The binder covered a largely nonpolar, mostly helical surface of its target, a helix-turn-helix protein from Oxalobacteraceae (the sequence may be a single domain of that protein). Leucines and alanines made up the middle of this surface, with a few charged side chains around the rim.

Target sequence: MNAEHSIPSTHTTELARLVNCLDELAFAALAGVKLTTLEAWRKRGEGPEYVLLGRSYLYPIAAVQAYIDRRVRKRTSIRAKDQLL

Starting binder, a nanobody (VHH): EVQLVESGGGLVQPGGSLRLSCAASGSIENLILMAWYRQAPGKGRELVAGIFSDGFTLYADSVKGRFTISRDNAKNTLYLQMNSLRPEDTAVYYCAFAEYDEDDNDVYYYWGQGTLVTVSS

Folding the sequences together gives this model.
Amino acid sequence: MNAEHSIPSTHTTELARLVNCLDELAFAALAGVKLTTLEAWRKRGEGPEYVLLGRSYLYPIAAVQAYIDRRVRKRTSIRAKDQLL
Amino acid sequence: EVQLVESGGGLVQPGGSLRLSCAASGSIENLILMAWYRQAPGKGRELVAGIFSDGFTLYADSVKGRFTISRDNAKNTLYLQMNSLRPEDTAVYYCAFAEYDEDDNDVYYYWGQGTLVTVSS
Repeated sequence: MNAEHSIPSTHTTELARLVNCLDELAFAALAGVKLTTLEAWRKRGEGPEYVLLGRSYLYPIAAVQAYIDRRVRKRTSIRAKDQLL
Repeated sequence: EVQLVESGGGLVQPGGSLRLSCAASGSIENLILMAWYRQAPGKGRELVAGIFSDGFTLYADSVKGRFTISRDNAKNTLYLQMNSLRPEDTAVYYCAFAEYDEDDNDVYYYWGQGTLVTVSS
């Protein structure tokens, strides 16, 4: 039996839902980024809040929503950047 | 290999409704997510709604209560029912299917060409 909690499977994804989280693969898919990009975000402290439960990175759905909301507001500020970024 | 074809866009008055469809040709073994994104002129592409392979859905706050994402597994088709449309919903809408590729241990995306939705008097 292999205890790979950082590599998503259908079973791992379903278990993450039970605790109101997205697993790593689900969040990467939602964000439109590669898993390697997501790993780099975590190393730099970027992206939504997450927890390491065992060997699995789990992203609470509330943290995902908050992250999306922040990016929308930043994009509004960046839109003003047509003037001075 | 896999192609996604959107349809259902068009011109509609505020308060109106449209139903977008996205049909996939080909098969996707490790499908994770089917989602709609949109891009308004001069803006970045943003998530509108997604449905995961386990049926869990997420919506952008701006469309909650007005849009409904759904799928027909038998036809491998994704839908977006858009009600109570507003001028700010004007955008090119893209469908995307995301799969996990076991050989590369990474996520791969298939994108449609986009369908224009214009909400205007």

Residues were numbered sequentially along each chain, not by an antibody scheme. At the center of the site lay the target's helical L25, A26, A29 and L30, gripped by all three CDRs and part of the framework. CDR2 also reached the target's L22, R17 and I61, while CDR3 ran along its G32 to L35 stretch. Nothing was measured in the lab: every structure and every effect described here was computed.

## Mutant 1: A98F

The binder's A98, in CDR3, rested against target A29. With phenylalanine in its place, computed binding went down, and the mutant could not be placed reliably on the target. Two alanines meeting suggested a tight spot, probably with too little room for a ring.

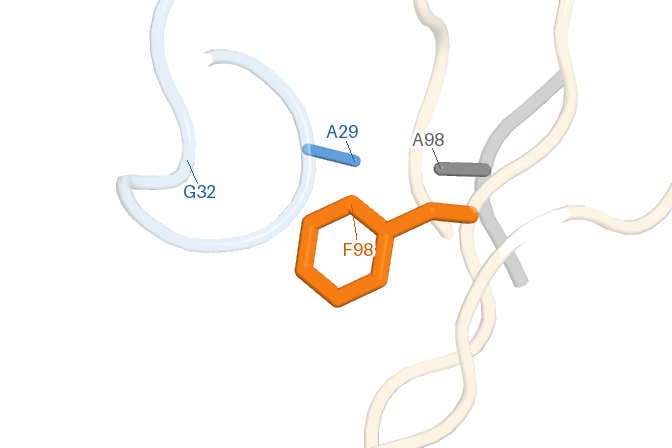
A98F near target A29 and G32, with the old side chain in gray, the new one in orange and target residues in blue. The close-ups each come from a single predicted structure, whose polar contacts are dashed; the discussion ignores those that don't recur across predictions.

## Mutant 2: F52D and Y108Q

In CDR2, F52 lay across target L22, A26 and L30, whereas Y108 in CDR3 only grazed target K34. The pair came out behind in the prediction, with no dependable binding geometry. Putting a charge on a nonpolar patch seemed the likelier cause, though this mutant alone could not separate the two mutations.

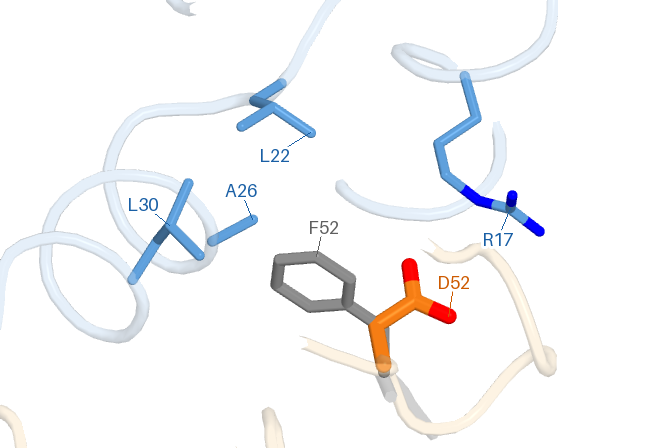
F52D with target R17, L22, A26 and L30.

## Mutant 3: I32M and D106L

I32 in CDR1 touched target L25 and A29. D106 in CDR3 leaned on target K34 and hydrogen-bonded to the backbone of L35. Changing both lowered computed binding and left the pose uncertain. Leucine's side chain cannot form hydrogen bonds, and flexible methionine may have fitted less snugly than isoleucine, so either could have been responsible.

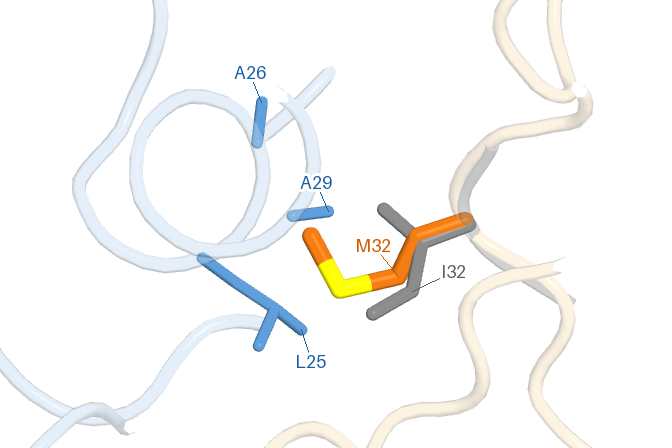
I32M, with the mutant laid onto the earlier design's pose, beside target L25, A26 and A29.

## Mutant 4: L58N

L58 in CDR2 was one of several binder side chains gathered around target L30. The asparagine mutant fell behind the current lead in the prediction and had no trustworthy pose. An amide is about as large as leucine's side chain but needs hydrogen-bond partners, which this greasy surface probably did not supply.

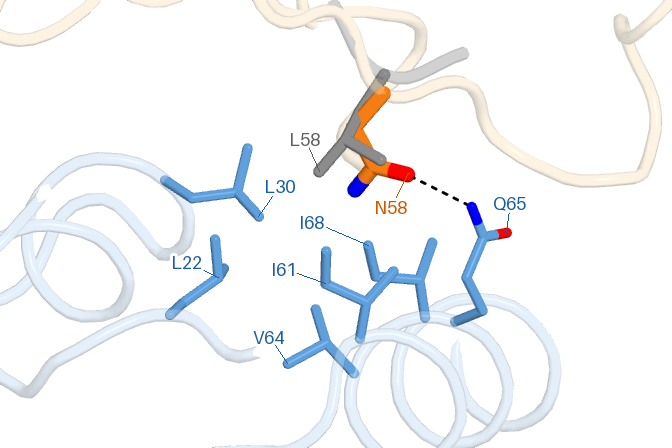
L58N among target L22, L30, I61, V64, Q65 and I68.

## Mutant 5: F52D

This time the binder's F52, the ring covering target L22, A26 and L30, was changed alone. Computed binding dropped, and again no clear pose emerged. F52D was therefore harmful without Y108Q. Aspartate likely left the patch uncovered while also being costly to strip of water.

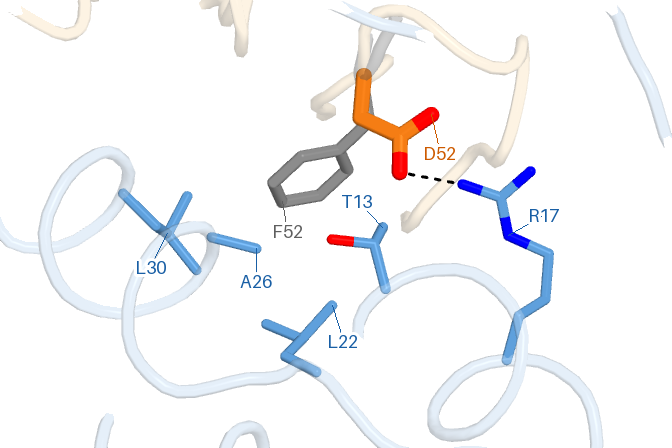
F52D with target T13, R17, L22, A26 and L30.

## Mutant 6: F56L

F56 in CDR2 sat against target R17 and I61. Leucine came out ahead in the prediction, and this mutant became the current lead. L56 kept both partners, but the pose shifted and the binder's V107 gained a contact with target A28. A smaller side chain that was still nonpolar may have let the whole nanobody settle more comfortably.

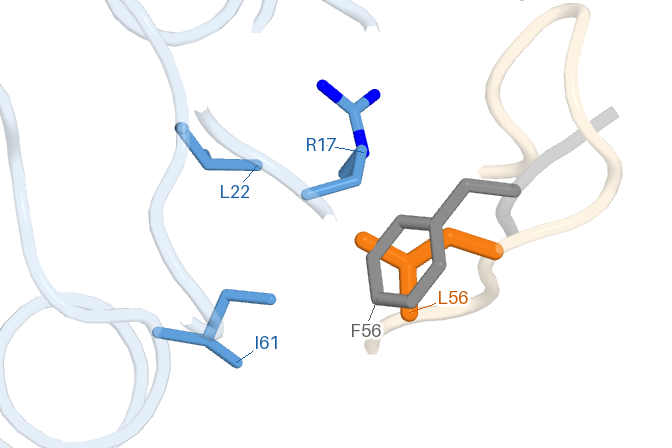
F56L beside target R17, L22 and I61.

## Mutant 7: L56S

Serine replaced the current lead's L56, which touched target R17 and I61. Computed binding went down sharply, and the complex no longer had a convincing arrangement. Serine was probably too short and polar to cover isoleucine or the hydrocarbon part of arginine.

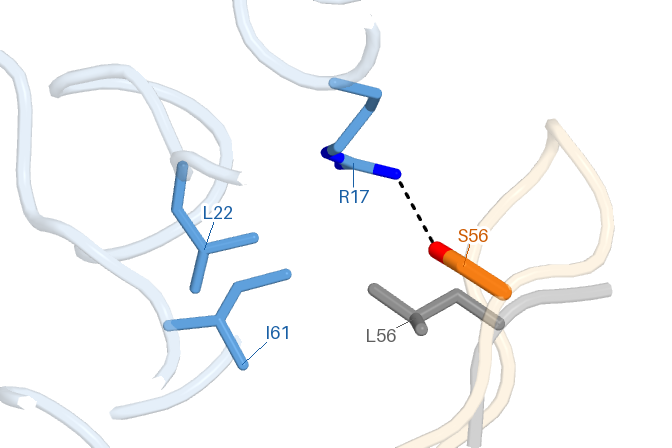
L56S beside target R17, L22 and I61.

## Mutant 8: L33Y and Y109P

L33 in CDR1 contacted target A29 and L30. Y109 in CDR3 lay on target A29 and G32 and hydrogen-bonded to the backbone of A28, A29 and G32. In the prediction, the double mutant came out behind. Y33 kept the contacts of the leucine, but P109 made no lasting contact with the target, and the binder's I32 lost target L25. Proline cannot donate a hydrogen bond and restricts the backbone, making it the more plausible culprit, although neither mutation was tested alone.

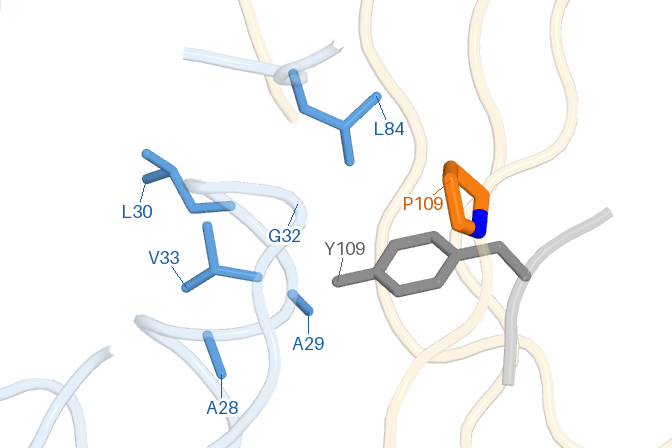
Y109P with target A28, A29, L30, G32, V33 and L84.

## Mutant 9: L56D and Y59K

Both mutations fell in CDR2, where L56 met target R17 and I61, and the backbone of Y59 hydrogen-bonded to target Q65. The mutant came out far behind in the prediction, without a reliable pose. Aspartate might in principle have paired with R17, but the result fitted a need for nonpolar packing at position 56, as serine had suggested. Y59K may also have contributed.

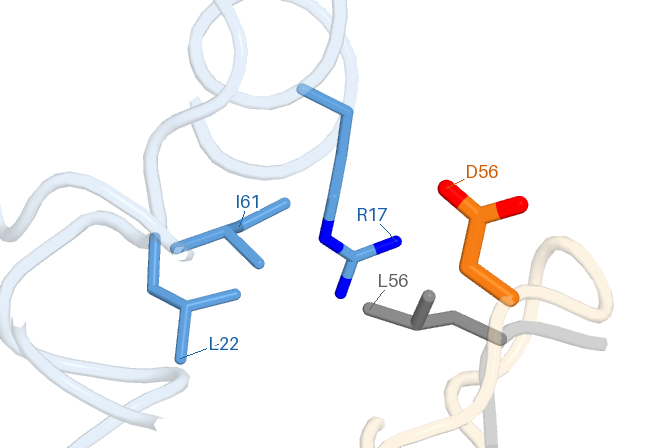
L56D beside target R17, L22 and I61.

## Mutant 10: Y108D

In the current lead, Y108 of CDR3 had no consistent contact with the target. Aspartate raised computed binding and was carried forward alongside F56L. D108 formed a salt bridge with target K34, while the binder's V107 lost target A28 and Y109 lost its hydrogen bond to the G32 backbone. The new charge pair apparently outweighed those losses. Unlike position 52, this position offered aspartate a partner without sacrificing a well-packed ring.

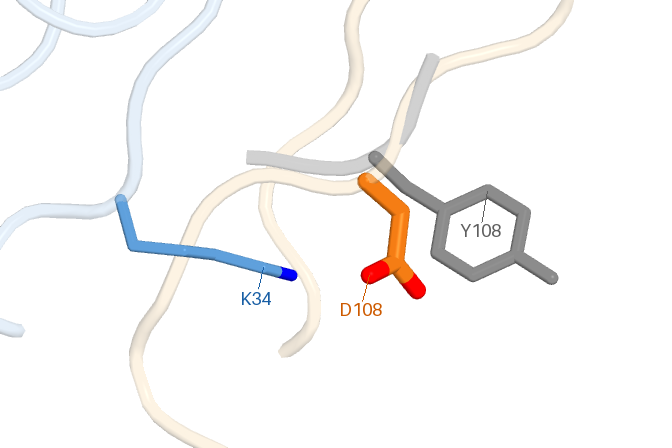
Y108D next to target K34.

## Mutant 11: N105T

N105 in CDR3 only brushed target S6, I7 and L35. With threonine, computed binding stayed about level, and the current lead was kept. T105 had no persistent target contact, so the asparagine's light touches had probably added little.

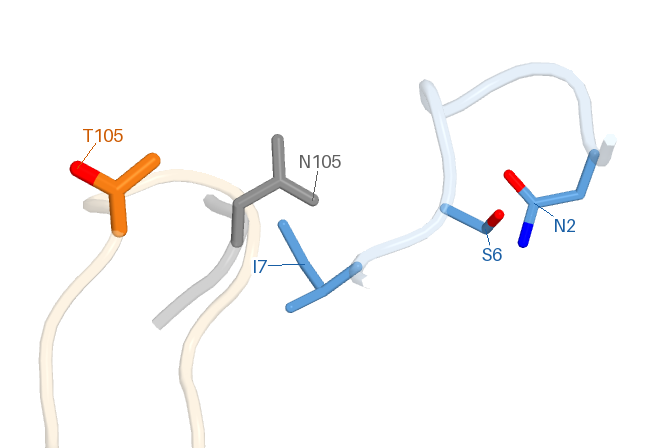
N105T near target N2, S6 and I7.

## Mutant 12: L56Q

Glutamine took the place of the binder's L56, which still rested on target R17 and I61. Computed binding fell steeply. Q56 touched I61 but no longer R17, and the binder's Y109 regained its hydrogen bond to the backbone of target G32. Since glutamine is long enough to stand in for leucine, polarity looked like the problem it shared with serine and aspartate.

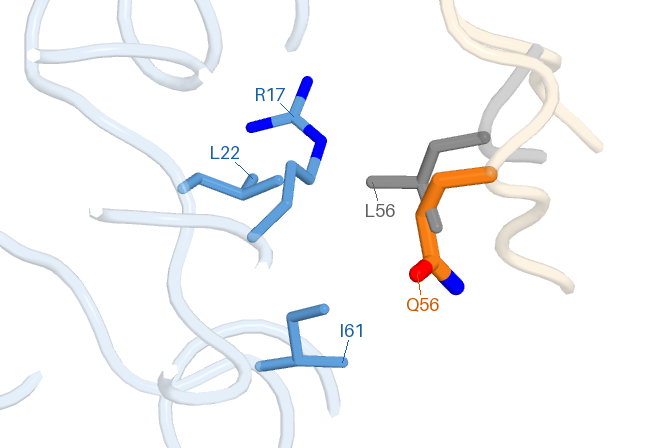
L56Q beside target R17, L22 and I61.

## Mutant 13: Y100F

Y100 in CDR3 contacted target I7, P8 and L25. Removing its hydroxyl left the mutant neither ahead nor behind in the prediction, and the mutation was not kept. F100 held on to I7 and L25 but lost P8, suggesting that neither the hydroxyl nor the proline contact mattered much.

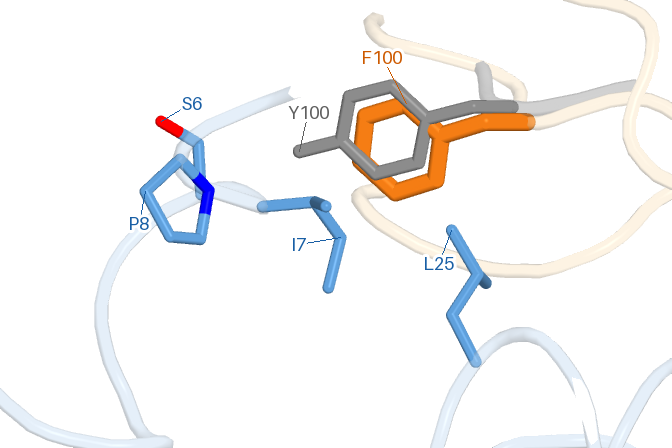
Y100F with target S6, I7, P8 and L25.

## Mutant 14: L33F and Y109H

The binder's L33 sat on target A29 and L30. Its Y109 lay against target A29 and G32, with hydrogen bonds to the backbone of A28 and V33. Computed binding went up, making this double mutant the current lead. F33 kept A29 and L30, while H109 hydrogen-bonded to the A29 backbone and nestled against G32 and V33. Elsewhere, the binder's L56 lost target I61.

Phenylalanine may have covered the nonpolar patch more fully, and histidine, unlike proline, could still donate a hydrogen bond to the target backbone. The gain could not be assigned to either mutation alone.

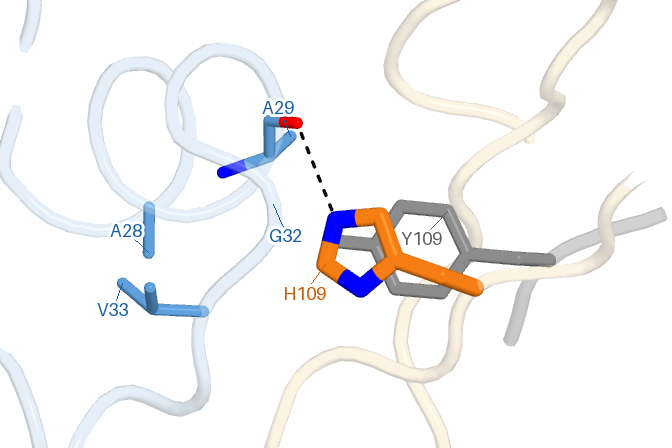
Y109H with target A28, A29, G32 and V33.

## Mutant 15: N105E

In the current lead, N105 of CDR3 made only a glancing contact with target L35. Glutamate left computed binding essentially unchanged and was not adopted. E105 reached target H5, but this contact near the end of the chain seemed to be worth little.

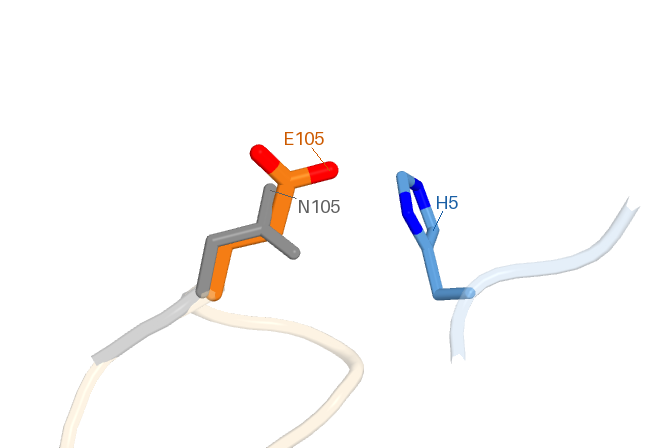
N105E next to target H5.

## Mutant 16: Y100T

The binder's Y100, lying on target I7, P8 and L25, was shortened to threonine. The prediction put this mutant about even with the current lead, which stayed in place. T100 retained only L25. The binder's I32 also lost target L25, and framework D61 stopped resting against target D69. The contacts did not explain why these losses cost so little, but a ring was evidently dispensable at position 100.

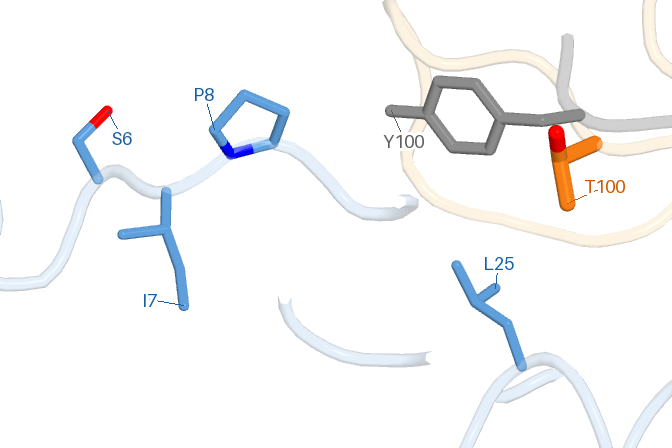
Y100T with target S6, I7, P8 and L25.

## The final design

Mutant 14 was the best overall, carrying L33F, F56L, Y108D and Y109H. It came out far ahead of the starting nanobody in the prediction, with a confidently modelled interface.

Final sequence: EVQLVESGGGLVQPGGSLRLSCAASGSIENLIFMAWYRQAPGKGRELVAGIFSDGLTLYADSVKGRFTISRDNAKNTLYLQMNSLRPEDTAVYYCAFAEYDEDDNDVDHYWGQGTLVTVSS

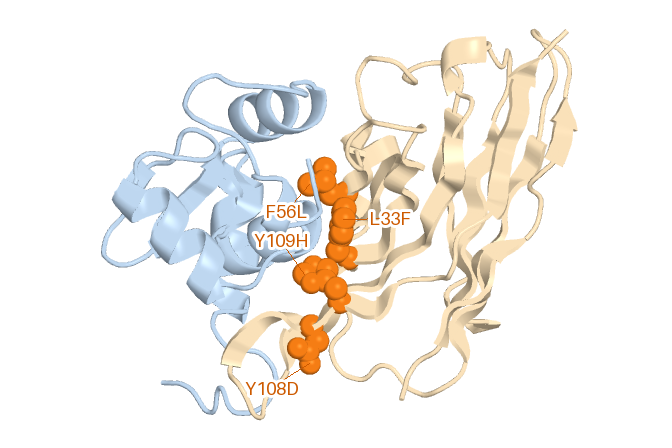
The whole final complex, with the target in pale blue, the binder in pale orange and side chains that differ from the start as orange spheres.

## What this target wanted from a binder

The predictions favored nonpolar cover over target L22, L25, A26, A29 and L30. The binder supplied it with I32, F33, L47, F52 and V107, plus a small A98 facing target A29. Leucine was preferred to asparagine at binder position 58, which ended up against target I68. At position 56, beside target R17, leucine did best, phenylalanine was workable, and every mutant with a polar residue came out far behind.

Around that core, the favored design matched the target's charges and exposed backbone. Binder D108 paired with target K34, the gain most clearly tied to a new contact, and D54 paired with R17, though that pair was never tested. Binder Y37, D106 and H109 hydrogen-bonded to the target backbone, with H109 favored only as tested, together with F33. Positions 100 and 105 tolerated the substitutions tried but yielded no gain.

The predictions argued against a bulky ring at binder position 98, a charge at 52, and polar side chains at 56 or 58. Less certainly, because those mutations came in pairs, they also discouraged removing the hydrogen-bonding side chains at 106 and 109.